Target, a STAS domain-containing protein from Pseudomonas: MFSITEGTQDTPTLMHVKGDLTIYEVRQAHELLMPLISTQAQAWQLDLSGVDEIDSAGVQLLLALQRELSLSGASATVSAASPSVMEMTGLLALDVLQPVAQAED

Starting binder, a nanobody: DVQLVESGGGLVQPGGSLRLSCAASGFTFSIYTMGWFRQAPGKEREFIGAINPGGNVIFYAVSVKGRFTISRDNSKNTLYLQMNSLRPEDTAVYYCAATSSNTFRPEEKYQYWGQGTLVTVSS

A model of the two together, with the target as the first chain:
């Protein structure tokens, strides 16, 4: 499940992911989320602490979000990550998808 | 003979909670994006949020950040709005709406509308 709260120029768009972030969830989410990037002007904050399982399709969706936001002059930051997300992003050496605050611990 | 019927509106104190329901009939509910809108007296209708046909992508307006939860039950053809931490500013007529488009916010894309249910937040 993807829950998105619209941001403003001063506050990030918030996305919470709960449950599985795998190929079965990603296709429909991609079709709905990509148009939102063009209308959500600024930064996104991703809470991935509720992710139970993640596969390579889930990682590719997150990278696609970051790439599209970067092209618009914005960014996506992970605020929290589940153990499964930390393991997958760690194995793939994807520090950009790891929580900034938790990475200092 | 498409119908959307909102229920669960009423009077509630600030800080209180309410759950709205929207019963749908006359169309294939499970393939429609469902949205919640509200209109306060003297104001334009405001988008609150929407949920995709599968119920796995939910989009909320900034005005309801963290206080409202949208869900749907396709087996009961019913859309829900759980409203928590209610404020006097949430006083409005609440509408459910349905669209076959793959977008959430544009009000003009919504094809079917309910008649609304009144929510009053007052001490």
């Amino acid at each position: 499940m993807f829950s998105i709260t619209e941001g403003t120029q001063d506050t990030p768009t918030l996305m919470h992911v709960k449950g599985d972030l795998t190929i079965y969830e990603v296709r429909q989410a991609h079709e709905l989320l990509m148009p939102l990037i063009s209308t959500q002007a600024q930064a996104w904050q991703l809470d991935l602490s509720g992710v139970d399982e993640i596969d390579s399709a889930g990682v590719q969706l997150l990278l696609a979000l970051q790439r599209e936001l970067s092209l618009s002059g914005a960014s996506a930051t992970v605020s929290a990550a589940s153990p499964s997300v930390m393991e997958m992003t760690g194995l793939l050496a994807l520090d950009v998808l790891q929580p900034v605050a938790q990475a200092e611990d | 003979d498409v119908q959307l019927v909102e229920s669960g509106g009423g009077l509630v104190q600030p800080g209180g909670s309410l759950r709205l329901s929207c019963a749908a009939s006359g169309f294939t509910f499970s393939i429609y994006t469902m949205g919640w809108f509200r209109q306060a007296p003297g104001k334009e209708r405001e988008f609150i949020g929407a949920i995709n046909p599968g119920g796995n992508v939910i989009f909320y307006a900034v005005s309801v950040k963290g206080r409202f939860t949208i869900s749907r039950d396709n087996s009961k053809n019913t859309l829900y709005l759980q409203m928590n931490s209610l404020r006097p500013e949430d006083t409005a007529v609440y509408y459910c709406a349905a669209t076959s488009s793959n977008t959430f916010r544009p009000e003009e894309k919504y094809q079917y509308w309910g008649q609304g249910t009144l929510v009053t937040v007052s001490s």

The site combined the target's N-terminal strand (M1 to T5), the following loop (E6, T8) and a helical face including Q28, A29, L32 and L36. Binder N56, I58 and Y60 formed backbone hydrogen bonds along target F2, I4 and E6, while side chains from the binder's CDR2 and CDR3 loops met the helical face. Residues are numbered sequentially along each chain, not by an antibody scheme. All structures and effects on binding were computed, not measured.

## Round 1: N56H and F59V

Binder N56 paired with the backbone of target F2, and binder F59 lay against target I4, E6 and L36. Mutating both left predicted affinity about the same, so the starting design remained the current lead. H56 and V59 kept those contacts, although binder V57 lost target A29. A smaller hydrophobic residue seemed adequate at 59, at least alongside H56.

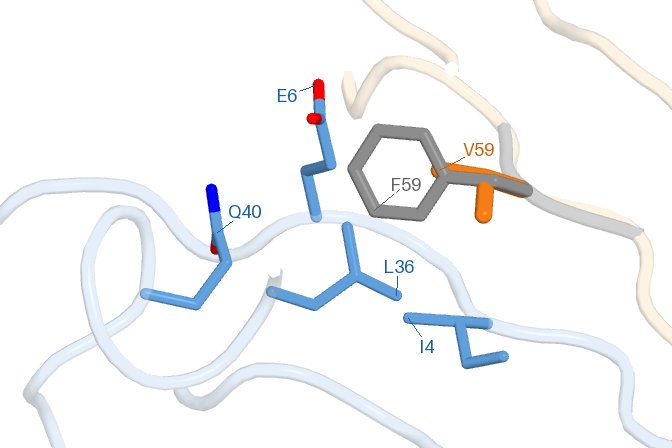
F59V beside target I4, E6, L36 and Q40, with the old side chain gray, the new one orange and target residues blue. The close-ups each come from a single predicted structure, whose polar contacts are dashed; only those that persist from model to model count as bonds in the text.

## Round 2: G55F

Binder G55 only grazed target M1. With phenylalanine there, predicted affinity fell. The ring hardly reached M1 either, so the contacts did not explain the loss, though the loop may have accommodated such bulk poorly.

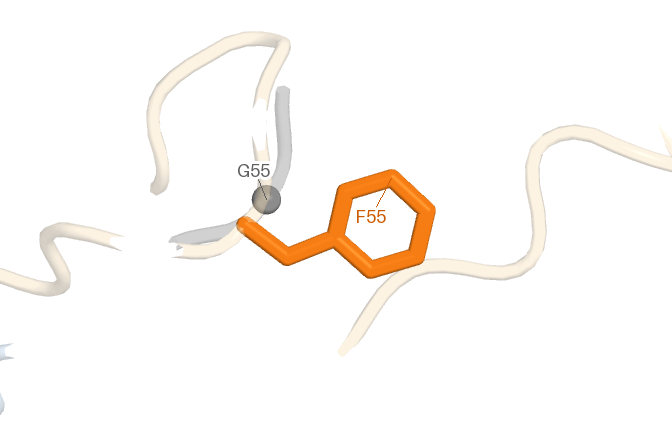
G55F, with no target residue near enough to be drawn.

## Round 3: N56D

Binder N56, bonded to target F2, was next replaced with aspartate. Predicted affinity held steady. D56 kept the hydrogen bond, probably because it involved only backbone atoms.

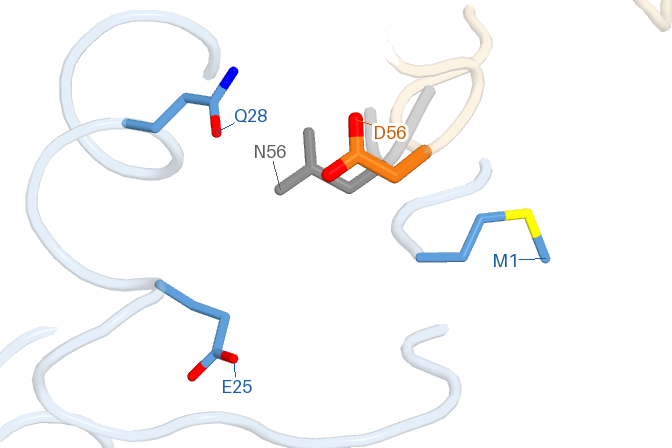
N56D with target M1, E25 and Q28.

## Round 4: V57M

Binder V57 sat against target F2, A29 and L32. Methionine made little difference to predicted affinity and was not kept. It touched target I4, L32, L33 and L36, while binder N56 gained a hydrogen bond to target Q28 and binder F104 lost target L32. The gains and losses apparently balanced.

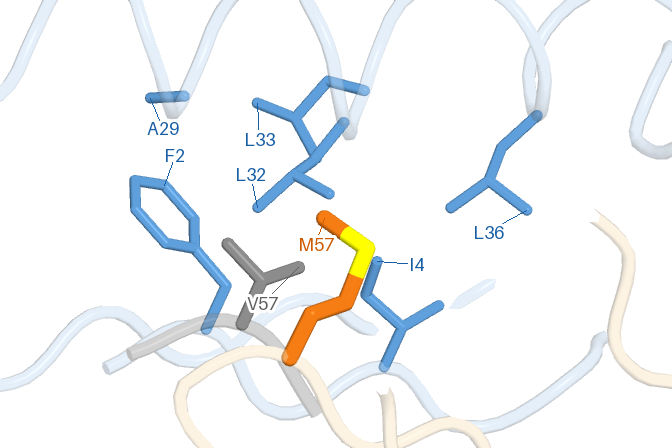
V57M among target F2, I4, A29, L32, L33 and L36.

## Round 5: F59N

Asparagine replaced the binder ring that covered target I4, E6 and L36. Predicted affinity fell sharply, and the variant could not be placed reliably on the target. A short polar amide was probably a poor partner for the isoleucine and leucine, which valine had still covered.

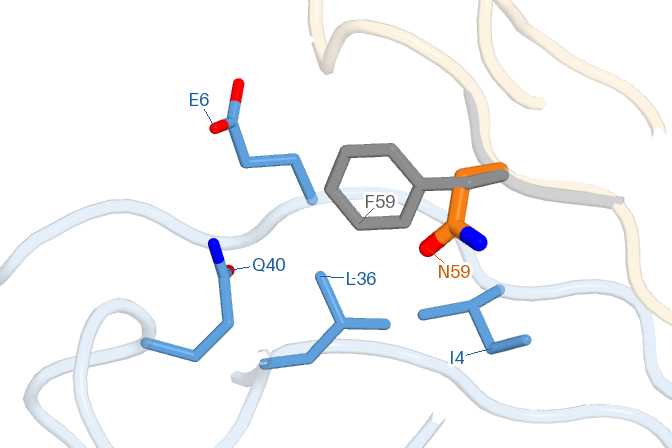
F59N laid onto the earlier design's pose, near target I4, E6, L36 and Q40.

## Round 6: G54T

Binder G54 made only marginal contact with target Q28. Threonine left predicted affinity essentially unchanged. It formed a hydrogen bond to Q28, but such a bond may yield little when it merely replaces bonds to water.

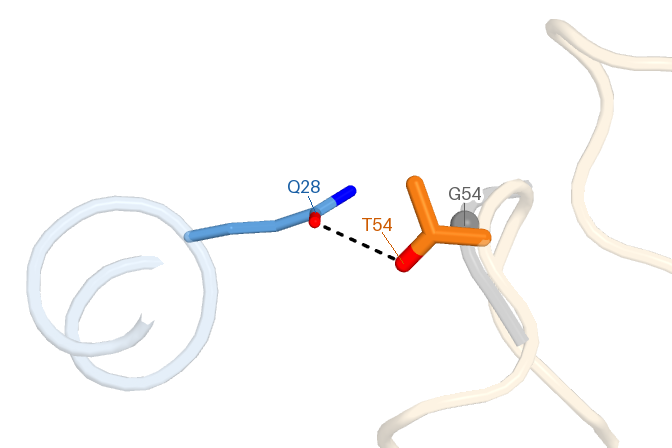
G54T beside target Q28.

## Round 7: N102W

In CDR3, binder N102 rested on target L32. Tryptophan brought a steep fall in predicted affinity. No dependable binding geometry emerged, and the large indole may simply not have fitted.

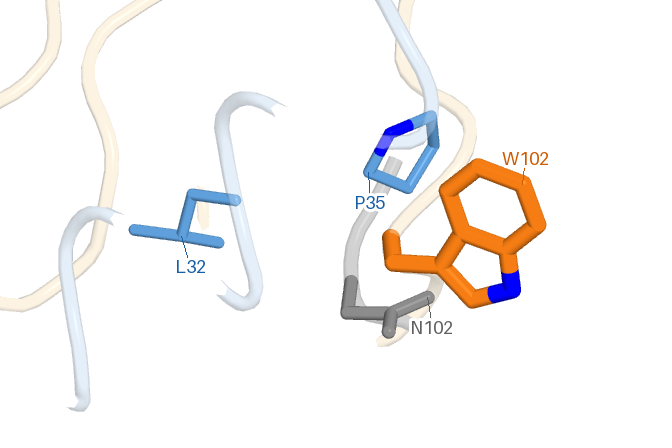
N102W with target L32 and P35.

## Round 8: F104Y

Binder F104 touched target L32 and L36. Predicted affinity fell with tyrosine. The variant's placement was uncertain, but the added hydroxyl may have been costly to bury beside leucines.

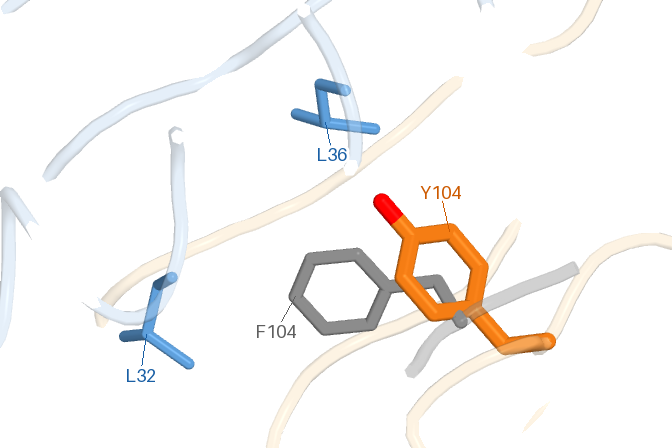
F104Y with target L32 and L36.

## Round 9: N56I

Binder N56 still held target F2 through its backbone alone. With isoleucine, predicted affinity rose, and this variant became the current lead. I56 kept the hydrogen bond and also packed against F2. That hydrophobic contact, which neither histidine nor aspartate had made, probably accounted for the gain.

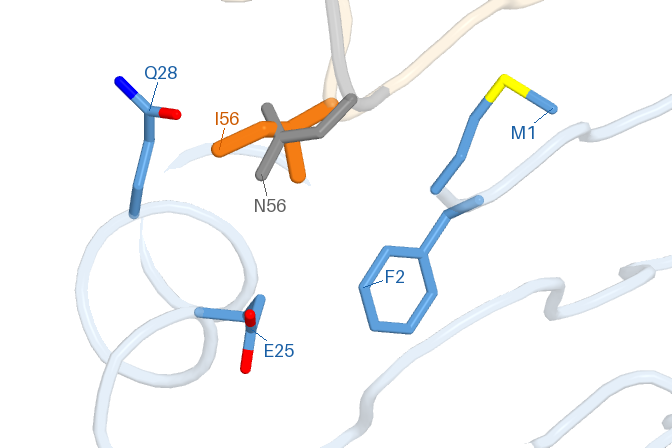
N56I with target M1, F2, E25 and Q28.

## Round 10: F59Q

In the current lead, binder F59 contacted target I4, E6, L36 and Q40. Predicted affinity fell on changing it to glutamine. Q59 hydrogen-bonded to target E6 and still touched L36, but gave up I4 and Q40, while binder F104 lost target L36. The polar bond apparently could not repay the lost packing.

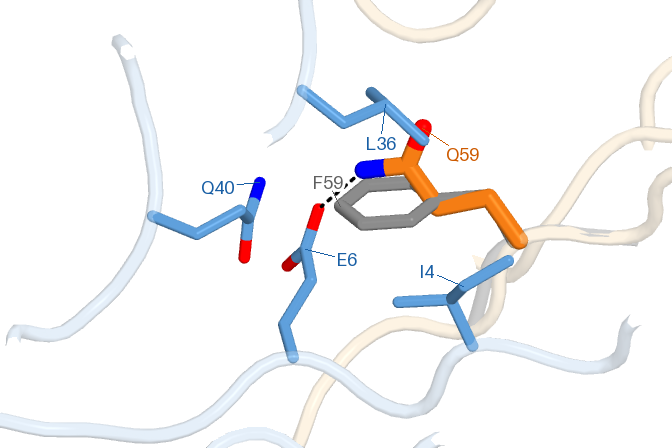
F59Q with target I4, E6, L36 and Q40.

## Round 11: I56E and I58Y

Binder I56 packed against target F2 and binder I58 against target M1, and both made backbone bonds to the target strand. The double mutation caused a large fall in predicted affinity and left no trustworthy model of the complex. Charge at 56 or bulk at 58 may have disturbed the strand pairing, but their effects could not be separated.

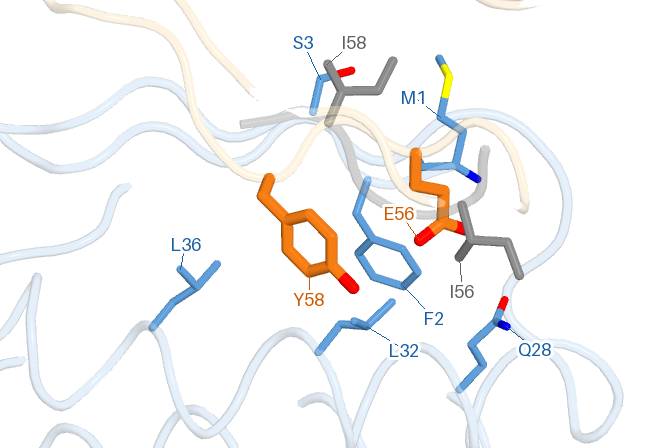
I56E and I58Y laid onto the earlier design's pose, with target M1, F2, S3, Q28, L32 and L36.

## Round 12: P53A and G55A

Binder P53 had no consistent target contact, and binder G55 just brushed target M1. Predicted affinity rose with the two alanines, and both joined I56 in the current lead. Their contacts were unchanged and offered no explanation. The pair may have favored a loop shape better suited to binding, though neither could be credited alone.

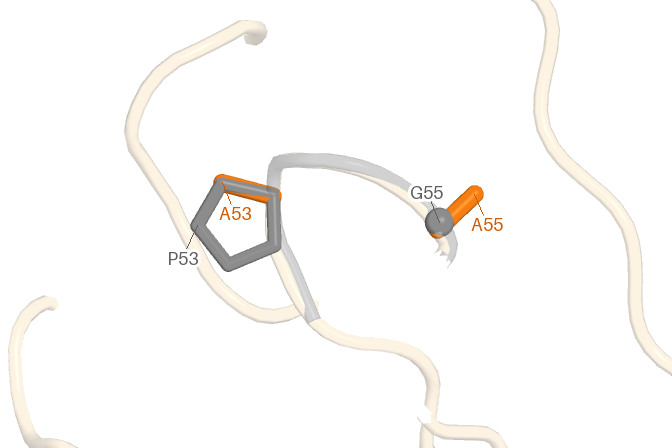
P53A and G55A, with no target residue near enough to be drawn.

## Round 13: N52D

Binder N52 lay against target L32. Aspartate produced a rise in predicted affinity and was carried forward. D52 kept that contact, while binder I56 gained target L32 and binder V62 gained a backbone hydrogen bond to target E6. The benefit therefore seemed indirect, perhaps a closer seating of the whole segment.

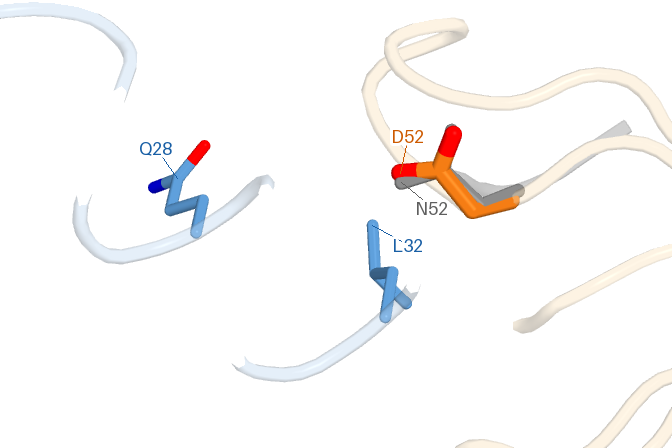
N52D with target Q28 and L32.

## Round 14: V57Y and N102M

Binder V57 nestled among target F2, L32 and L33, and binder N102 also touched L32. When both were mutated, predicted affinity fell steeply. The binding mode could not be modelled with confidence. Two larger residues may have crowded target L32, although either alone could have been responsible.

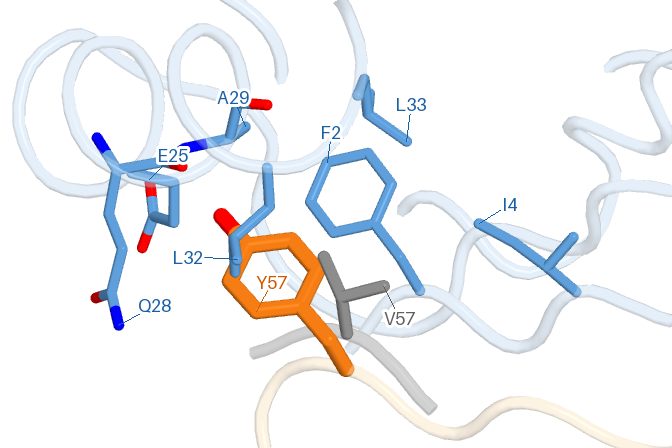
V57Y amid target residues including F2, I4, L32 and L33.

## Round 15: I56G and I58T

Binder I56 now reached target F2, Q28, A29 and L32, while binder I58 covered target M1. Predicted affinity fell with this pair. Both positions kept their backbone bonds but lost their packing, and binder V62 lost its hold on target E6. New hydrogen bonds from T58 to target S3 and the F2 backbone apparently did not compensate.

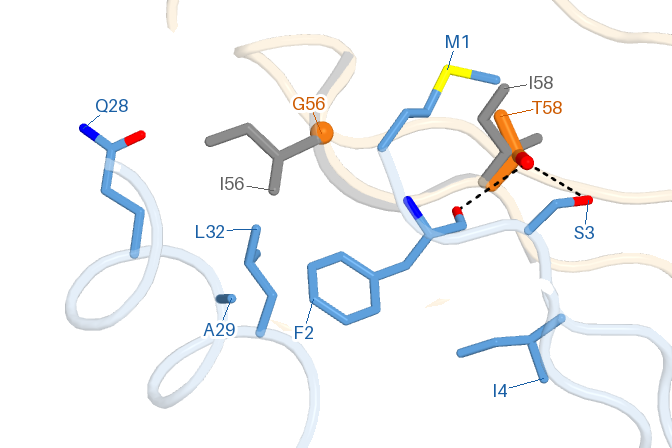
I56G and I58T with target residues including M1, F2, S3 and L32.

## Round 16: I56G and P106E

Glycine again replaced binder I56, which lay between target F2 and the helical face, and glutamate replaced binder P106, which had no stable target contact. The result was a fall in predicted affinity. G56 kept only its backbone bond, and E106 found no lasting partner. Binder D52 gained a hydrogen bond to target Q28, while binder V62 lost one to target E6. Two losses sharing I56G suggested that the isoleucine mattered, though neither isolated it.

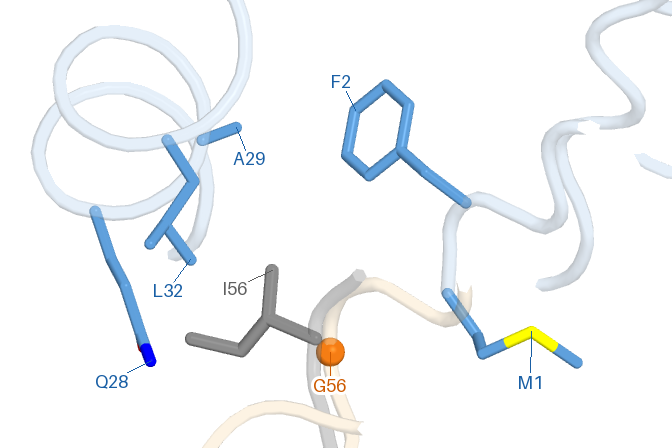
I56G with target M1, F2, Q28, A29 and L32.

## Round 17: D52I and I56M

Binder D52 touched target L32, as did binder I56, which also met target F2, Q28 and A29. Predicted affinity fell far below that of the current lead. I52 still touched L32, and M56 merely traded target L32 for E25, so the contacts hardly explained so large a loss. The loop may have needed a polar residue at 52 or a branched one at 56.

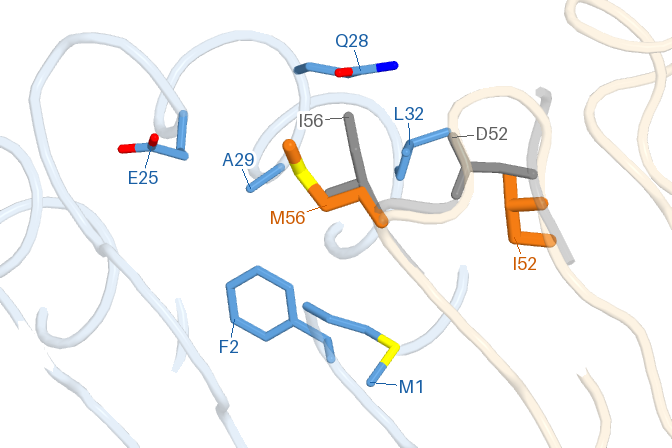
D52I and I56M with target M1, F2, E25, Q28, A29 and L32.

## Round 18: V57D

Binder V57 occupied the hydrophobic patch of target F2, L32 and L33. With aspartate, predicted affinity fell heavily, and no reliable complex was obtained. Since methionine had been tolerated, the likely cause was the cost of burying a charge among nonpolar side chains.

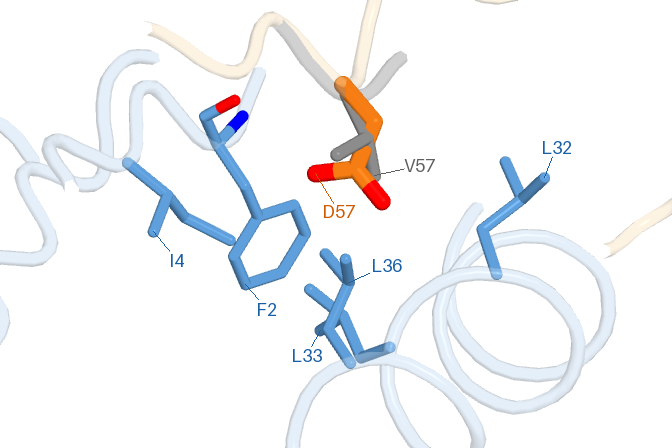
V57D laid onto the earlier design's pose, with target F2, I4, L32, L33 and L36.

## Round 19: F104N

Binder F104 leaned on target L36 in the current lead. Predicted affinity fell when it became asparagine. N104 made no persistent target contact, probably being too short and polar to cover the leucine.

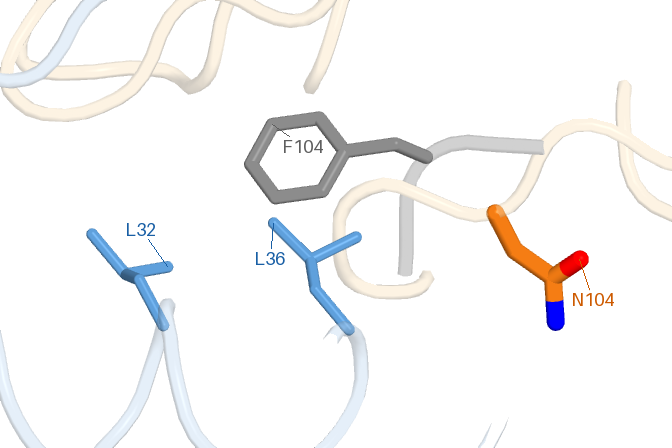
F104N with target L32 and L36.

## The resulting design

The best design came from round 13 and carried N52D, P53A, G55A and N56I. Its predicted affinity was far above that of the start, and its interface was modelled with confidence.

Final sequence: DVQLVESGGGLVQPGGSLRLSCAASGFTFSIYTMGWFRQAPGKEREFIGAIDAGAIVIFYAVSVKGRFTISRDNSKNTLYLQMNSLRPEDTAVYYCAATSSNTFRPEEKYQYWGQGTLVTVSS

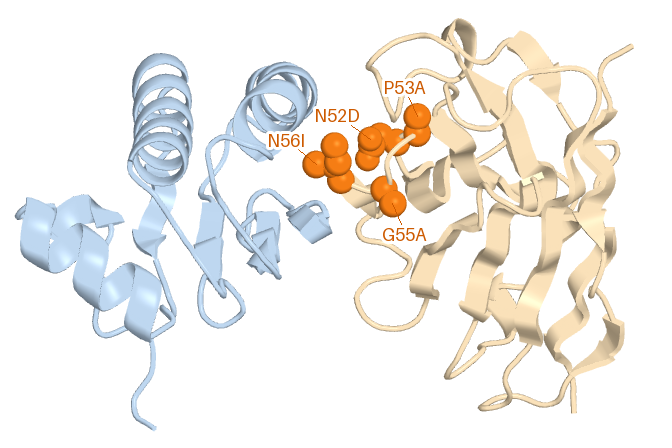
The final complex, with the target pale blue, the binder pale orange and the mutated side chains as orange spheres.

The predictions favored a binder that paired its backbone at 56, 58 and 60 with the target's N-terminal strand and covered the neighboring hydrophobic surface. Contacts from binder V62 and K65, and a salt bridge from binder R105 to target E6, completed the interface but were never varied.

The preferred binder side chains were isoleucine at 56 against target F2, valine or methionine at 57 against target L32, a hydrophobic residue at 59 over target I4 and L36, and phenylalanine at 104 on target L36. Aspartate at 52 and the alanine pair at 53 and 55 seemed to help indirectly, and no variant that replaced binder I58 or N102 matched its parent. The predictions disfavored charge at 57, polar replacements at 59 or 104, large aromatics at 55 or 102, and trading hydrophobic packing for side-chain hydrogen bonds.